User: What stands out on this target is a loop histidine, part of the His-Pro-Asp motif that J-domain proteins are known for. The target is a DnaJ-family molecular chaperone, or one domain of it, from the Rhizobium/Agrobacterium group. The binder is an antibody Fv.
Target sequence: MDLQRRKLKVLEAKAFETLDLSPDATPEEIRSRYKQRLKMHHPDANHGERNSEDELRASIDAHKILKLNGFC
Starting heavy and light variable domains: VH: DVQLVESGGGLVQPGGSRKLSCAASGFTFSDHFMHWVRQAPEMGLEWVAYILPDIDYTYYGDTVKGRFTISRDNPKNTLFLQMTSLRSEDTAMYYCARDADFLSSSDYPLDYWGQGTSVTVSS VL: NIMLTQSPSSLAVSAGERVTMSCKSTQSLYSSSYKKNRLAWYQQKPGQSPKLLIYWASNRHSGVPDRFTGSGSGTDFTLTINSVQPEDLAVYYCHQLWEPQTFGGGTKLEIK

The predicted pose of the binder on its target:
Amino acid sequence: MDLQRRKLKVLEAKAFETLDLSPDATPEEIRSRYKQRLKMHHPDANHGERNSEDELRASIDAHKILKLNGFC
Amino acid sequence: DVQLVESGGGLVQPGGSRKLSCAASGFTFSDHFMHWVRQAPEMGLEWVAYILPDIDYTYYGDTVKGRFTISRDNPKNTLFLQMTSLRSEDTAMYYCARDADFLSSSDYPLDYWGQGTSVTVSS
Amino acid sequence: NIMLTQSPSSLAVSAGERVTMSCKSTQSLYSSSYKKNRLAWYQQKPGQSPKLLIYWASNRHSGVPDRFTGSGSGTDFTLTINSVQPEDLAVYYCHQLWEPQTFGGGTKLEIK
């Protein structure tokens, strides 16, 4: 297996896992789940919960990876 | 080549309203979080608000929450701050700032700032 | 809310001297998920807007001279200028990036 392809696929797989989506998710499903996670982890809803702020950041990072690689 | 140019400041009476604008160029505006930060005379910096590229997601500092609204027009590369119920303590230089991209090799918190626009709240 | 206390509030030094300034937070700024401290340093020269110097406590922003060094972890952070130059006259701010974001009160550096 190509190590470069496995590394890229690993990051994409982690991004789908972060968003709790199948790799077969449509662009619309990715964007919808992304917005749902942003709302779930919004600072106003979580009153300084540091884990929730890290989850917010993880959701943003996951969306960026999928967008840069053409999934959404 | 990144430029952020604020406008719309000036003198306003207490209880009044004012809308600030920030014109962006030299980067893909629609990919970045955008922030407002203010600096009162002889005072330090205070973070005011941010907005994600998705205009449905905003967050405000406690001192402005409920009175200020951040928005953006991505096709026009413009950031806005609608201020209402203005108070003397809102007197400040208002800066527009760009959030760094976390996944780029140059991840920075607020990597570019405009020159600011001054708002004075006085009767 | 996380408060940042900077010290000293001001200082004056001769060109070529080493300067150290402190930023202390009321809570740890370390993110275990990212293994980074969410703290930045900015320089504001007279009549100018702030400019980013240091991000994630110790990473130098592009174009920032090597004489600027950020260090520290958790609640205690330091900005060091190893050989101060006349152009370093400015106020230096620390900034924490947990929500809501806050800035320190600043350290004013003057050159004798």
């Amino acid at each position: 297996m190509d190590l470069q392809r496995r590394k890229l696929k690993v990051l994409e797989a982690k991004a789908f896992e972060t968003l709790d989506l199948s790799p077969d998710a449509t662009p619309e499903e990715i964007r919808s789940r992304y917005k749902q996670r942003l709302k779930m982890h919004h600072p106003d809803a979580n009153h300084g919960e540091r884990n929730s702020e890290d989850e917010l950041r993880a959701s943003i990072d996951a969306h960026k990876i999928l967008k840069l690689n053409g999934f959404c | 080549d990144v430029q952020l140019v604020e406008s719309g400041g000036g003198l306003v009476q207490p209880g009044g309203s004012r809308k600030l604008s920030c014109a962006a160029s030299g980067f893909t505006f629609s990919d970045h979080f955008m922030h407002w930060v203010r600096q009162a005379p002889e005072m330090g910096l205070e973070w005011v608000a941010y907005i994600l590229p998705d205009i449905d997601y905003t967050y405000y500092g406690d001192t402005v929450k409920g009175r200020f609204t951040i928005s953006r027009d991505n096709p026009k590369n413009t950031l806005f701050l609608q201020m209402t119920s203005l108070r003397s303590e809102d007197t400040a230089m208002y800066y527009c700032a760009r959030d760094a991209d976390f996944l780029s090799s140059s991840d920075y918190p607020l990597d570019y700032w405009g020159q600011g626009t001054s708002v004075t709240v006085s009767s | 809310n996380i408060m940042l206390t900077q010290s000293p509030s001001s200082l004056a030094v001769s060109a070529g001297e080493r300067v150290t300034m402190s930023c202390k937070s009321t809570q740890s700024l370390y993110s275990s998920s990212y293994k980074k401290n969410r703290l930045a340093w900015y320089q504001q020269k007279p009549g100018q807007s702030p400019k980013l110097l240091i991000y994630w406590a110790s990473n130098r922003h592009s174009g920032v001279p090597d004489r600027f060094t950020g260090s520290g972890s958790g609640t205690d952070f330091t900005l060091t200028i190893n050989s101060v130059q006349p152009e370093d006259l400015a106020v230096y701010y620390c900034h924490q990036l947990w929500e809501p974001q806050t800035f320190g009160g600043g350290t004013k550096l003057e050159i004798k």
How does the starting design meet that histidine, and how far can your answers be trusted?

Advisor: The histidine is target H42, counting sequentially along each chain. Heavy Y57 and Y59 pack against it, and the backbone of heavy T58 hydrogen-bonds to it. The light chain sits mostly over target R50, E53, D54 and R57. Every structure and every verdict on binding here is computed; nothing was measured. Each mutant is compared with the parent, meaning the best design so far.

User: Start with heavy D31→L, in CDR1. D31 forms a salt bridge with target K67. Is predicted binding preserved in this mutant?

Advisor: No, it's predicted to be reduced, so the parent stays. L31 has no reliable modelled position, so its contacts can't be read. The likely reason is charge: leucine can't pair with a lysine as aspartate does.

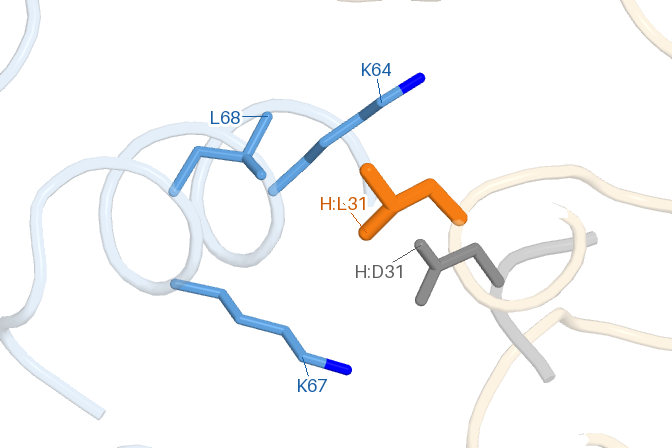
Heavy D31→L near target K64, K67 and L68, with the old side chain gray, the new one orange and the target's residues blue. The close-ups each come from a single predicted structure, whose polar contacts are dashed; the text follows the consensus of the predictions, so the two can differ.

User: Next, light W98→I, in CDR3. W98 packs on target R50, E53 and D54. Is the predicted effect of this change on affinity positive, negative or null?

Advisor: Negative, and strongly so. The parent is kept. The model doesn't place I98 dependably. Isoleucine is smaller and has no aromatic ring, so it probably can't cover those three residues as tryptophan does.

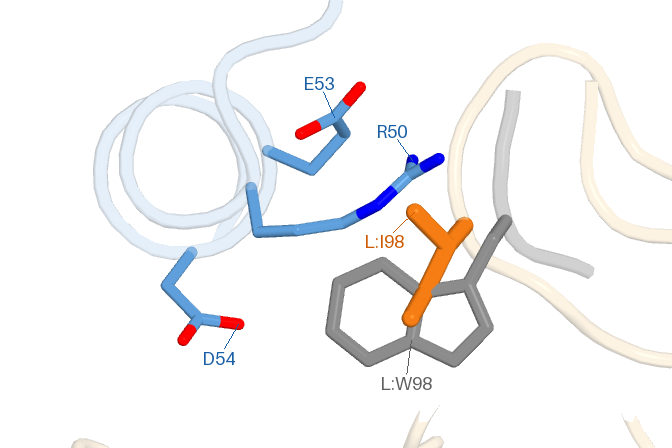
Light W98→I beside target R50, E53 and D54.

User: I only have budget for mutants predicted to improve binding. Does heavy L103→Y qualify? L103 is in CDR3 and makes only slight contact with target K64 and I65.

Advisor: It doesn't; predicted binding drops sharply, and the parent is unchanged. Y103 can't be placed with confidence. So slight a contact doesn't explain so large a loss, though tyrosine's extra bulk may be hard to fit there.

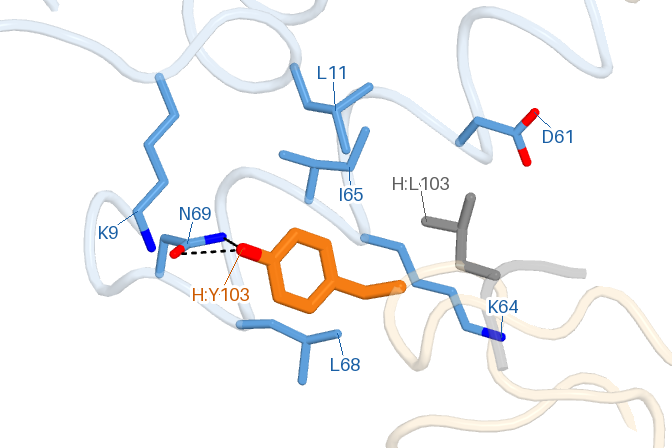
Heavy L103→Y among target K9, L11, D61, K64, I65, L68 and N69.

User: Sort light S31→Q into one of three bins: predicted stronger binder, weaker binder or no change. S31, in CDR1, hydrogen-bonds to target D54.

Advisor: Weaker binder, by a plain margin, so the parent stands. The modelled position of Q31 is too uncertain to show whether the bond to D54 survives. Glutamine is also polar, so its greater length is the likelier problem.

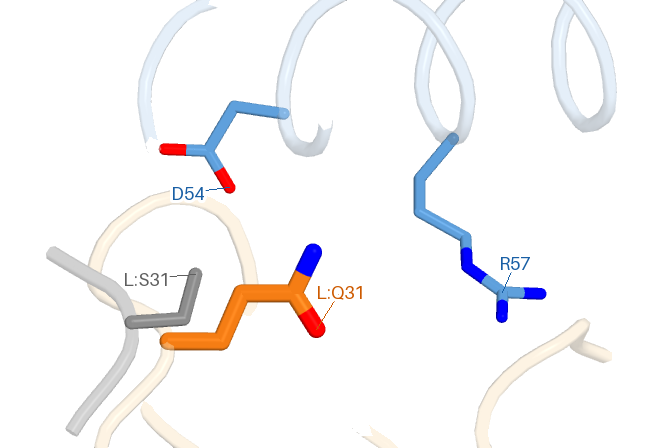
Light S31→Q near target D54 and R57.

User: Label heavy Y59→E as a predicted gain, loss or neutral change. Y59, in CDR2, packs on target H42, P43 and D44.

Advisor: Loss, and a large one. We stay with the parent. No trustworthy contacts can be read for E59. The change gives up an aromatic ring and puts a negative charge near D44, also negative, so repulsion is a reasonable guess.

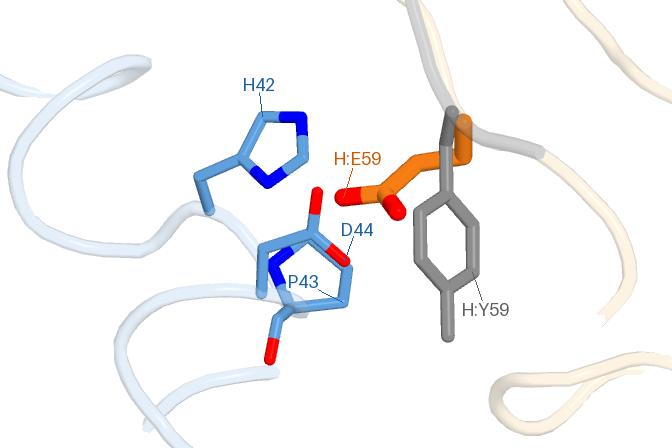
Heavy Y59→E laid onto the earlier design's pose, beside target H42, P43 and D44.

User: Would one anticipate the heavy Y57→F mutant to bind less well than the parent? Y57, also in CDR2, packs on target L38 and H42.

Advisor: No; better binding is predicted, and this mutant becomes the parent. F57 keeps L38 and H42 and adds L56, while heavy L52 now also packs on target I60. Phenylalanine lacks tyrosine's hydroxyl, and that greasier ring probably suits the leucines.

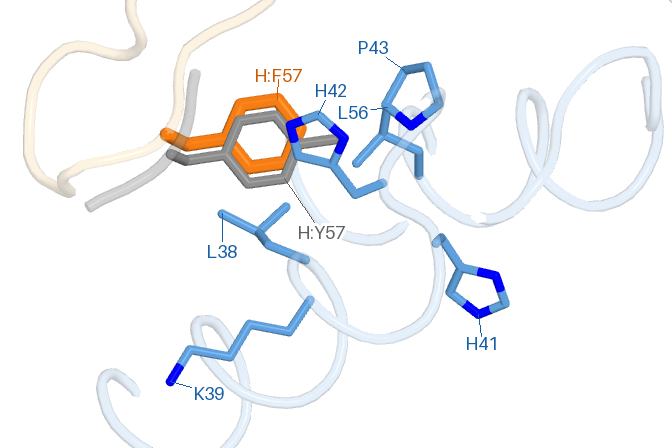
Heavy Y57→F near target L38, K39, H41, H42, P43 and L56.

User: With F57 in place, take heavy S106→G, in CDR3. The backbone of S106 hydrogen-bonds to target R57 and D61, and its side chain also bonds to D61. Is predicted binding preserved?

Advisor: Preserved and improved, so G106 is carried forward. Both backbone bonds remain. Heavy L103 now packs on target K64, and heavy Y108 hydrogen-bonds to D61. Light Y34 loses a bond to the backbone of R57, and light E99 no longer sits close to the like charge of E53. Glycine, having no side chain, may let the loop settle better.

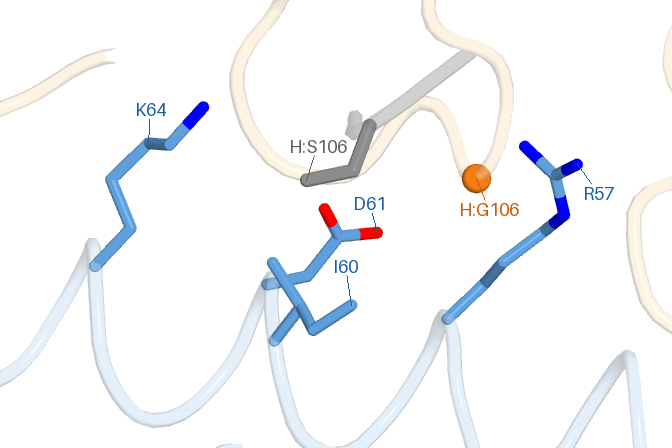
Heavy S106→G near target R57, I60, D61 and K64.

User: Now light E99→F, in CDR3. In this parent E99 packs on target P43 and E53, bonds to E53 through its backbone, and forms a salt bridge with R57. Is the predicted effect on affinity positive, negative or null?

Advisor: Negative, to a plain degree; the parent remains. F99 keeps P43 and the backbone bond but loses its packing on E53 and the salt bridge. On the heavy chain, D54 trades its salt bridge with K67 for one with K35, and I55 leaves K35 and L38, while F57 gains K39 and Y59 gains L56. The large ring may simply fit poorly against E53.

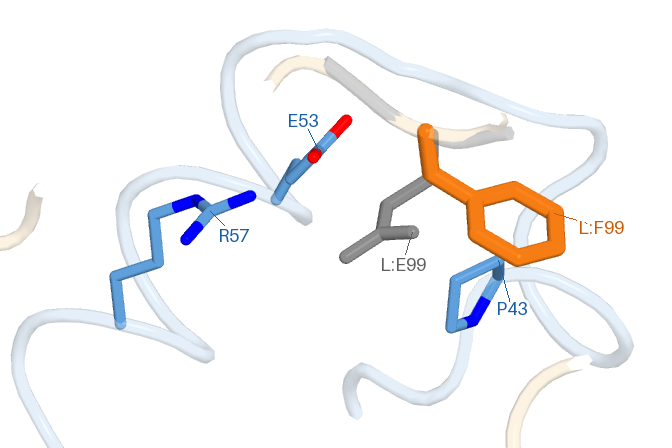
Light E99→F beside target P43, E53 and R57.

User: Does heavy S105→G qualify as a predicted improvement? S105 is in CDR3, and its backbone hydrogen-bonds to target D61.

Advisor: It doesn't; predicted binding goes down, and the parent holds. G105 makes only slight contact with D61. Glycine could still form a backbone bond, so its added flexibility may be what loosens this stretch.

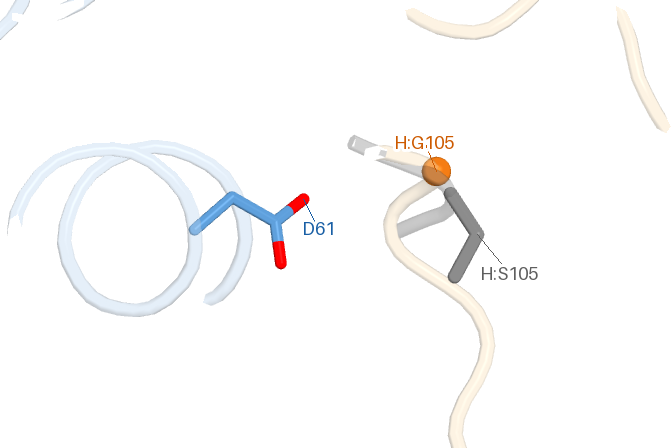
Heavy S105→G at target D61.

User: Sort a double mutant, heavy D107→G with light E99→P: predicted stronger, weaker or no change? Heavy D107, in CDR3, only grazes target R57. Light E99 has the contacts you just described.

Advisor: No change, so the parent is retained. G107 has no steady contact. P99 still packs on P43 and E53 but loses the backbone bond and the salt bridge. Heavy F33 gains packing on R57, while heavy D54 loses K67 and heavy I55 loses K35 and L38. Gains and losses may cancel, but the pair can't be separated.

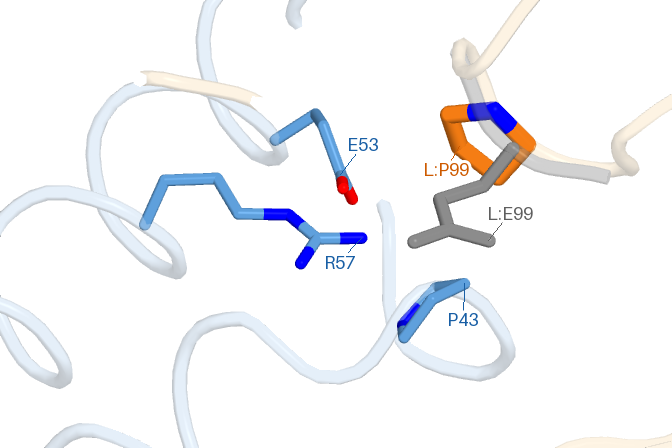
Light E99→P, from the double mutant, near target P43, E53 and R57.

User: Label heavy I55→V as a predicted gain, loss or neutral change. I55, in CDR2, packs on target K35 and L38.

Advisor: Neutral; the parent stays. V55 packs on the same two residues, and heavy L103 picks up L68. Valine is nearly as large and just as nonpolar, which probably explains the small effect.

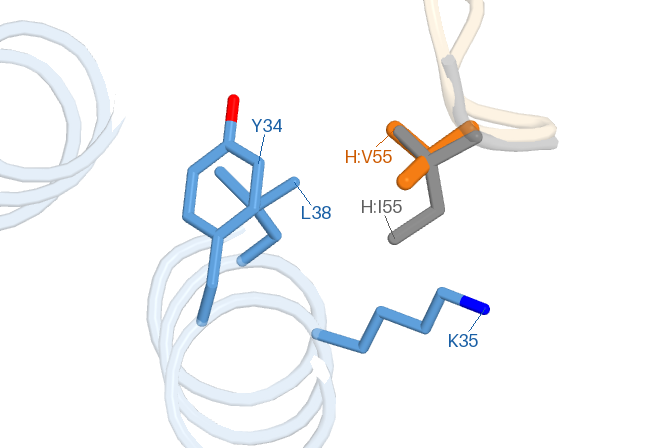
Heavy I55→V near target Y34, K35 and L38.

User: Would one anticipate heavy Y59→D to bind less well than the parent? Here Y59 packs on target P43 and D44.

Advisor: Yes, much weaker binding is predicted, and the parent is untouched. D59 has no settled position in the model. As with glutamate, the ring is gone and a negative charge arrives near D44, which is probably unfavorable.

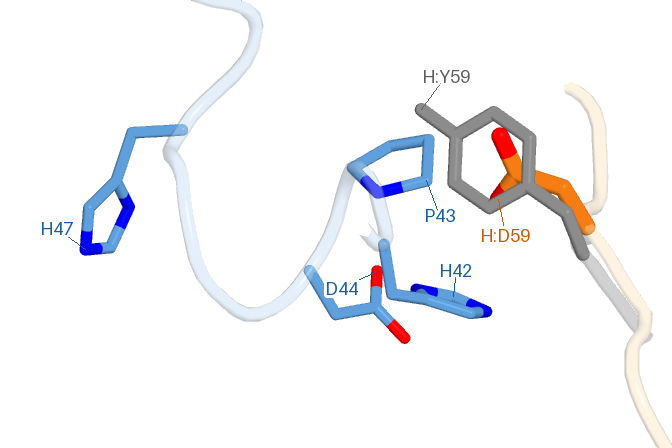
Heavy Y59→D near target H42, P43, D44 and H47.

User: Another double: heavy G106→I with light S31→T. The backbone of G106 hydrogen-bonds to target R57 and D61, and S31 bonds to D54. Is predicted binding preserved?

Advisor: No, it's greatly reduced, and the parent survives. I106 keeps only the backbone bond to D61, while T31 still bonds to D54. Heavy L103 swaps K64 for L68, heavy S105 loses its backbone bond to D61, and light Y34 loses its bond to the backbone of A58. Isoleucine's bulk in the loop is a plausible cause, though the pair doesn't prove it.

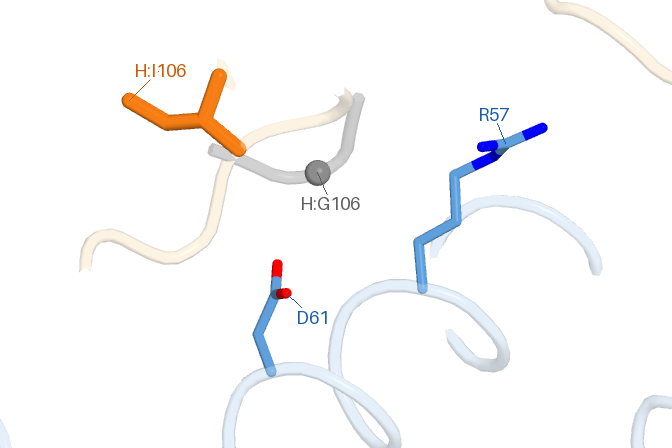
Heavy G106→I, from the double mutant, near target R57 and D61.

User: Now heavy D54→E with light Y34→N. Heavy D54, in CDR2, forms a salt bridge with target K67. Light Y34, in CDR1, bonds to the backbone of A58 and to D61. Is the predicted effect positive, negative or null?

Advisor: Negative, plainly; the parent stays. E54 keeps the salt bridge and also packs on K67, but N34 has no steady contact. Since glutamate preserves the charge, losing tyrosine's contacts looks the likelier cause, though neither change was tested alone.

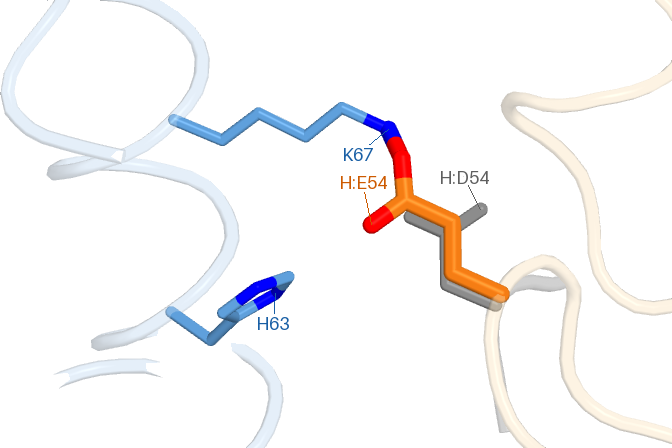
Heavy D54→E, from the double mutant, near target H63 and K67.

User: Does heavy F33→L with light E99→P qualify as a predicted improvement? Heavy F33, in CDR1, packs on target I60. E99 still packs on P43 and E53, with its backbone bond to E53 and salt bridge with R57.

Advisor: It qualifies; predicted binding goes up, and this double mutant is the new parent. L33 only brushes R57 and I60, while P99 packs on P43, G48 and E53. Three contacts disappear: heavy F57 with P43, the heavy S105 backbone with D61, and light Y34 with D61. On balance the contacts don't explain the gain, and it can't be credited to either change.

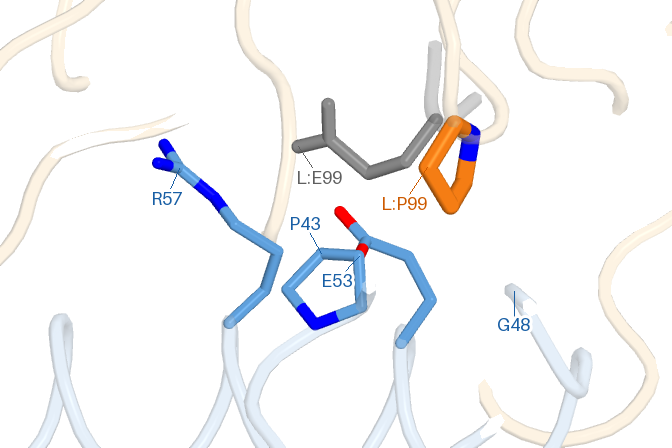
Light E99→P, from the double mutant, near target P43, G48, E53 and R57.

User: Sort heavy D54→Q with heavy L103→Y: predicted stronger, weaker or no change? In this parent D54 has its salt bridge with target K67, and L103 packs on K64 and L68.

Advisor: Weaker binder, by a wide margin, so the parent is kept. Neither new residue holds a steady contact, and the whole pose shifts: heavy F57 loses L56, and heavy Y59 loses H42 and D44. Glutamine has no charge to pair with K67, which may contribute, but the two changes can't be told apart.

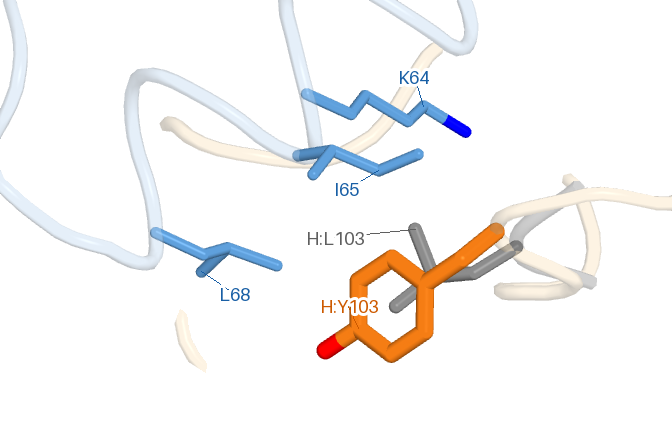
Heavy L103→Y, from the double mutant, near target K64, I65 and L68.

User: Which design stands at the end?

Advisor: The one carrying heavy F33→L, Y57→F and S106→G with light E99→P. It is predicted to bind far better than the start.
Final heavy and light variable domains: VH: DVQLVESGGGLVQPGGSRKLSCAASGFTFSDHLMHWVRQAPEMGLEWVAYILPDIDFTYYGDTVKGRFTISRDNPKNTLFLQMTSLRSEDTAMYYCARDADFLSSGDYPLDYWGQGTSVTVSS VL: NIMLTQSPSSLAVSAGERVTMSCKSTQSLYSSSYKKNRLAWYQQKPGQSPKLLIYWASNRHSGVPDRFTGSGSGTDFTLTINSVQPEDLAVYYCHQLWPPQTFGGGTKLEIK

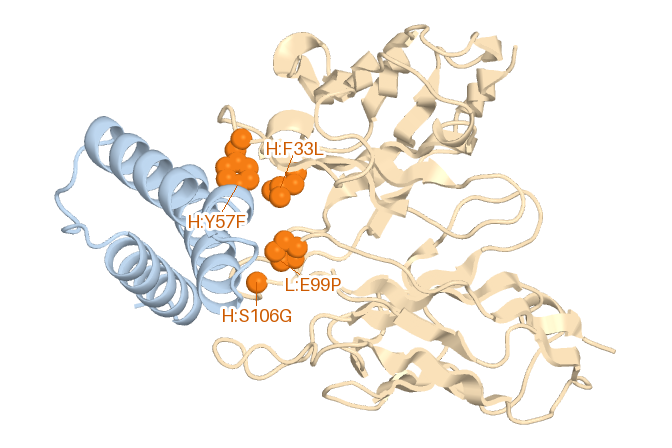
The whole final complex, with the target pale blue, the binder pale orange and the side chains that differ from the start shown as orange spheres.

User: So what does this target want from a binder?

Advisor: The predictions favor four things.

First, an aromatic residue over the H42, P43 and D44 loop. Heavy Y59 fills that role, and both acids tried there are predicted to be very costly. Beside it, heavy 57 favors a greasy ring against L38 and L56, and heavy 55 accepts isoleucine or valine.

Second, negative charge facing the lysines. Heavy D31 and D54 pair with K67, and D101 with K64. Replacing D31 with leucine is predicted to hurt; at 54, evidence comes only from double mutants.

Third, a compact heavy CDR3. Glycine is favored at 106 but not at 105, so flexibility isn't good everywhere. Leucine is the safer choice at 103, where tyrosine does badly alone and in a pair.

Fourth, a light chain shaped to R50, E53 and D54. Keep the broad W98 and a small hydroxyl residue at 31: serine is favored over glutamine, while threonine keeps the bond to D54 but appears only in a losing pair. At light 99, avoid phenylalanine; proline is tolerated in one pair and part of a gain in another, so its own share remains unknown.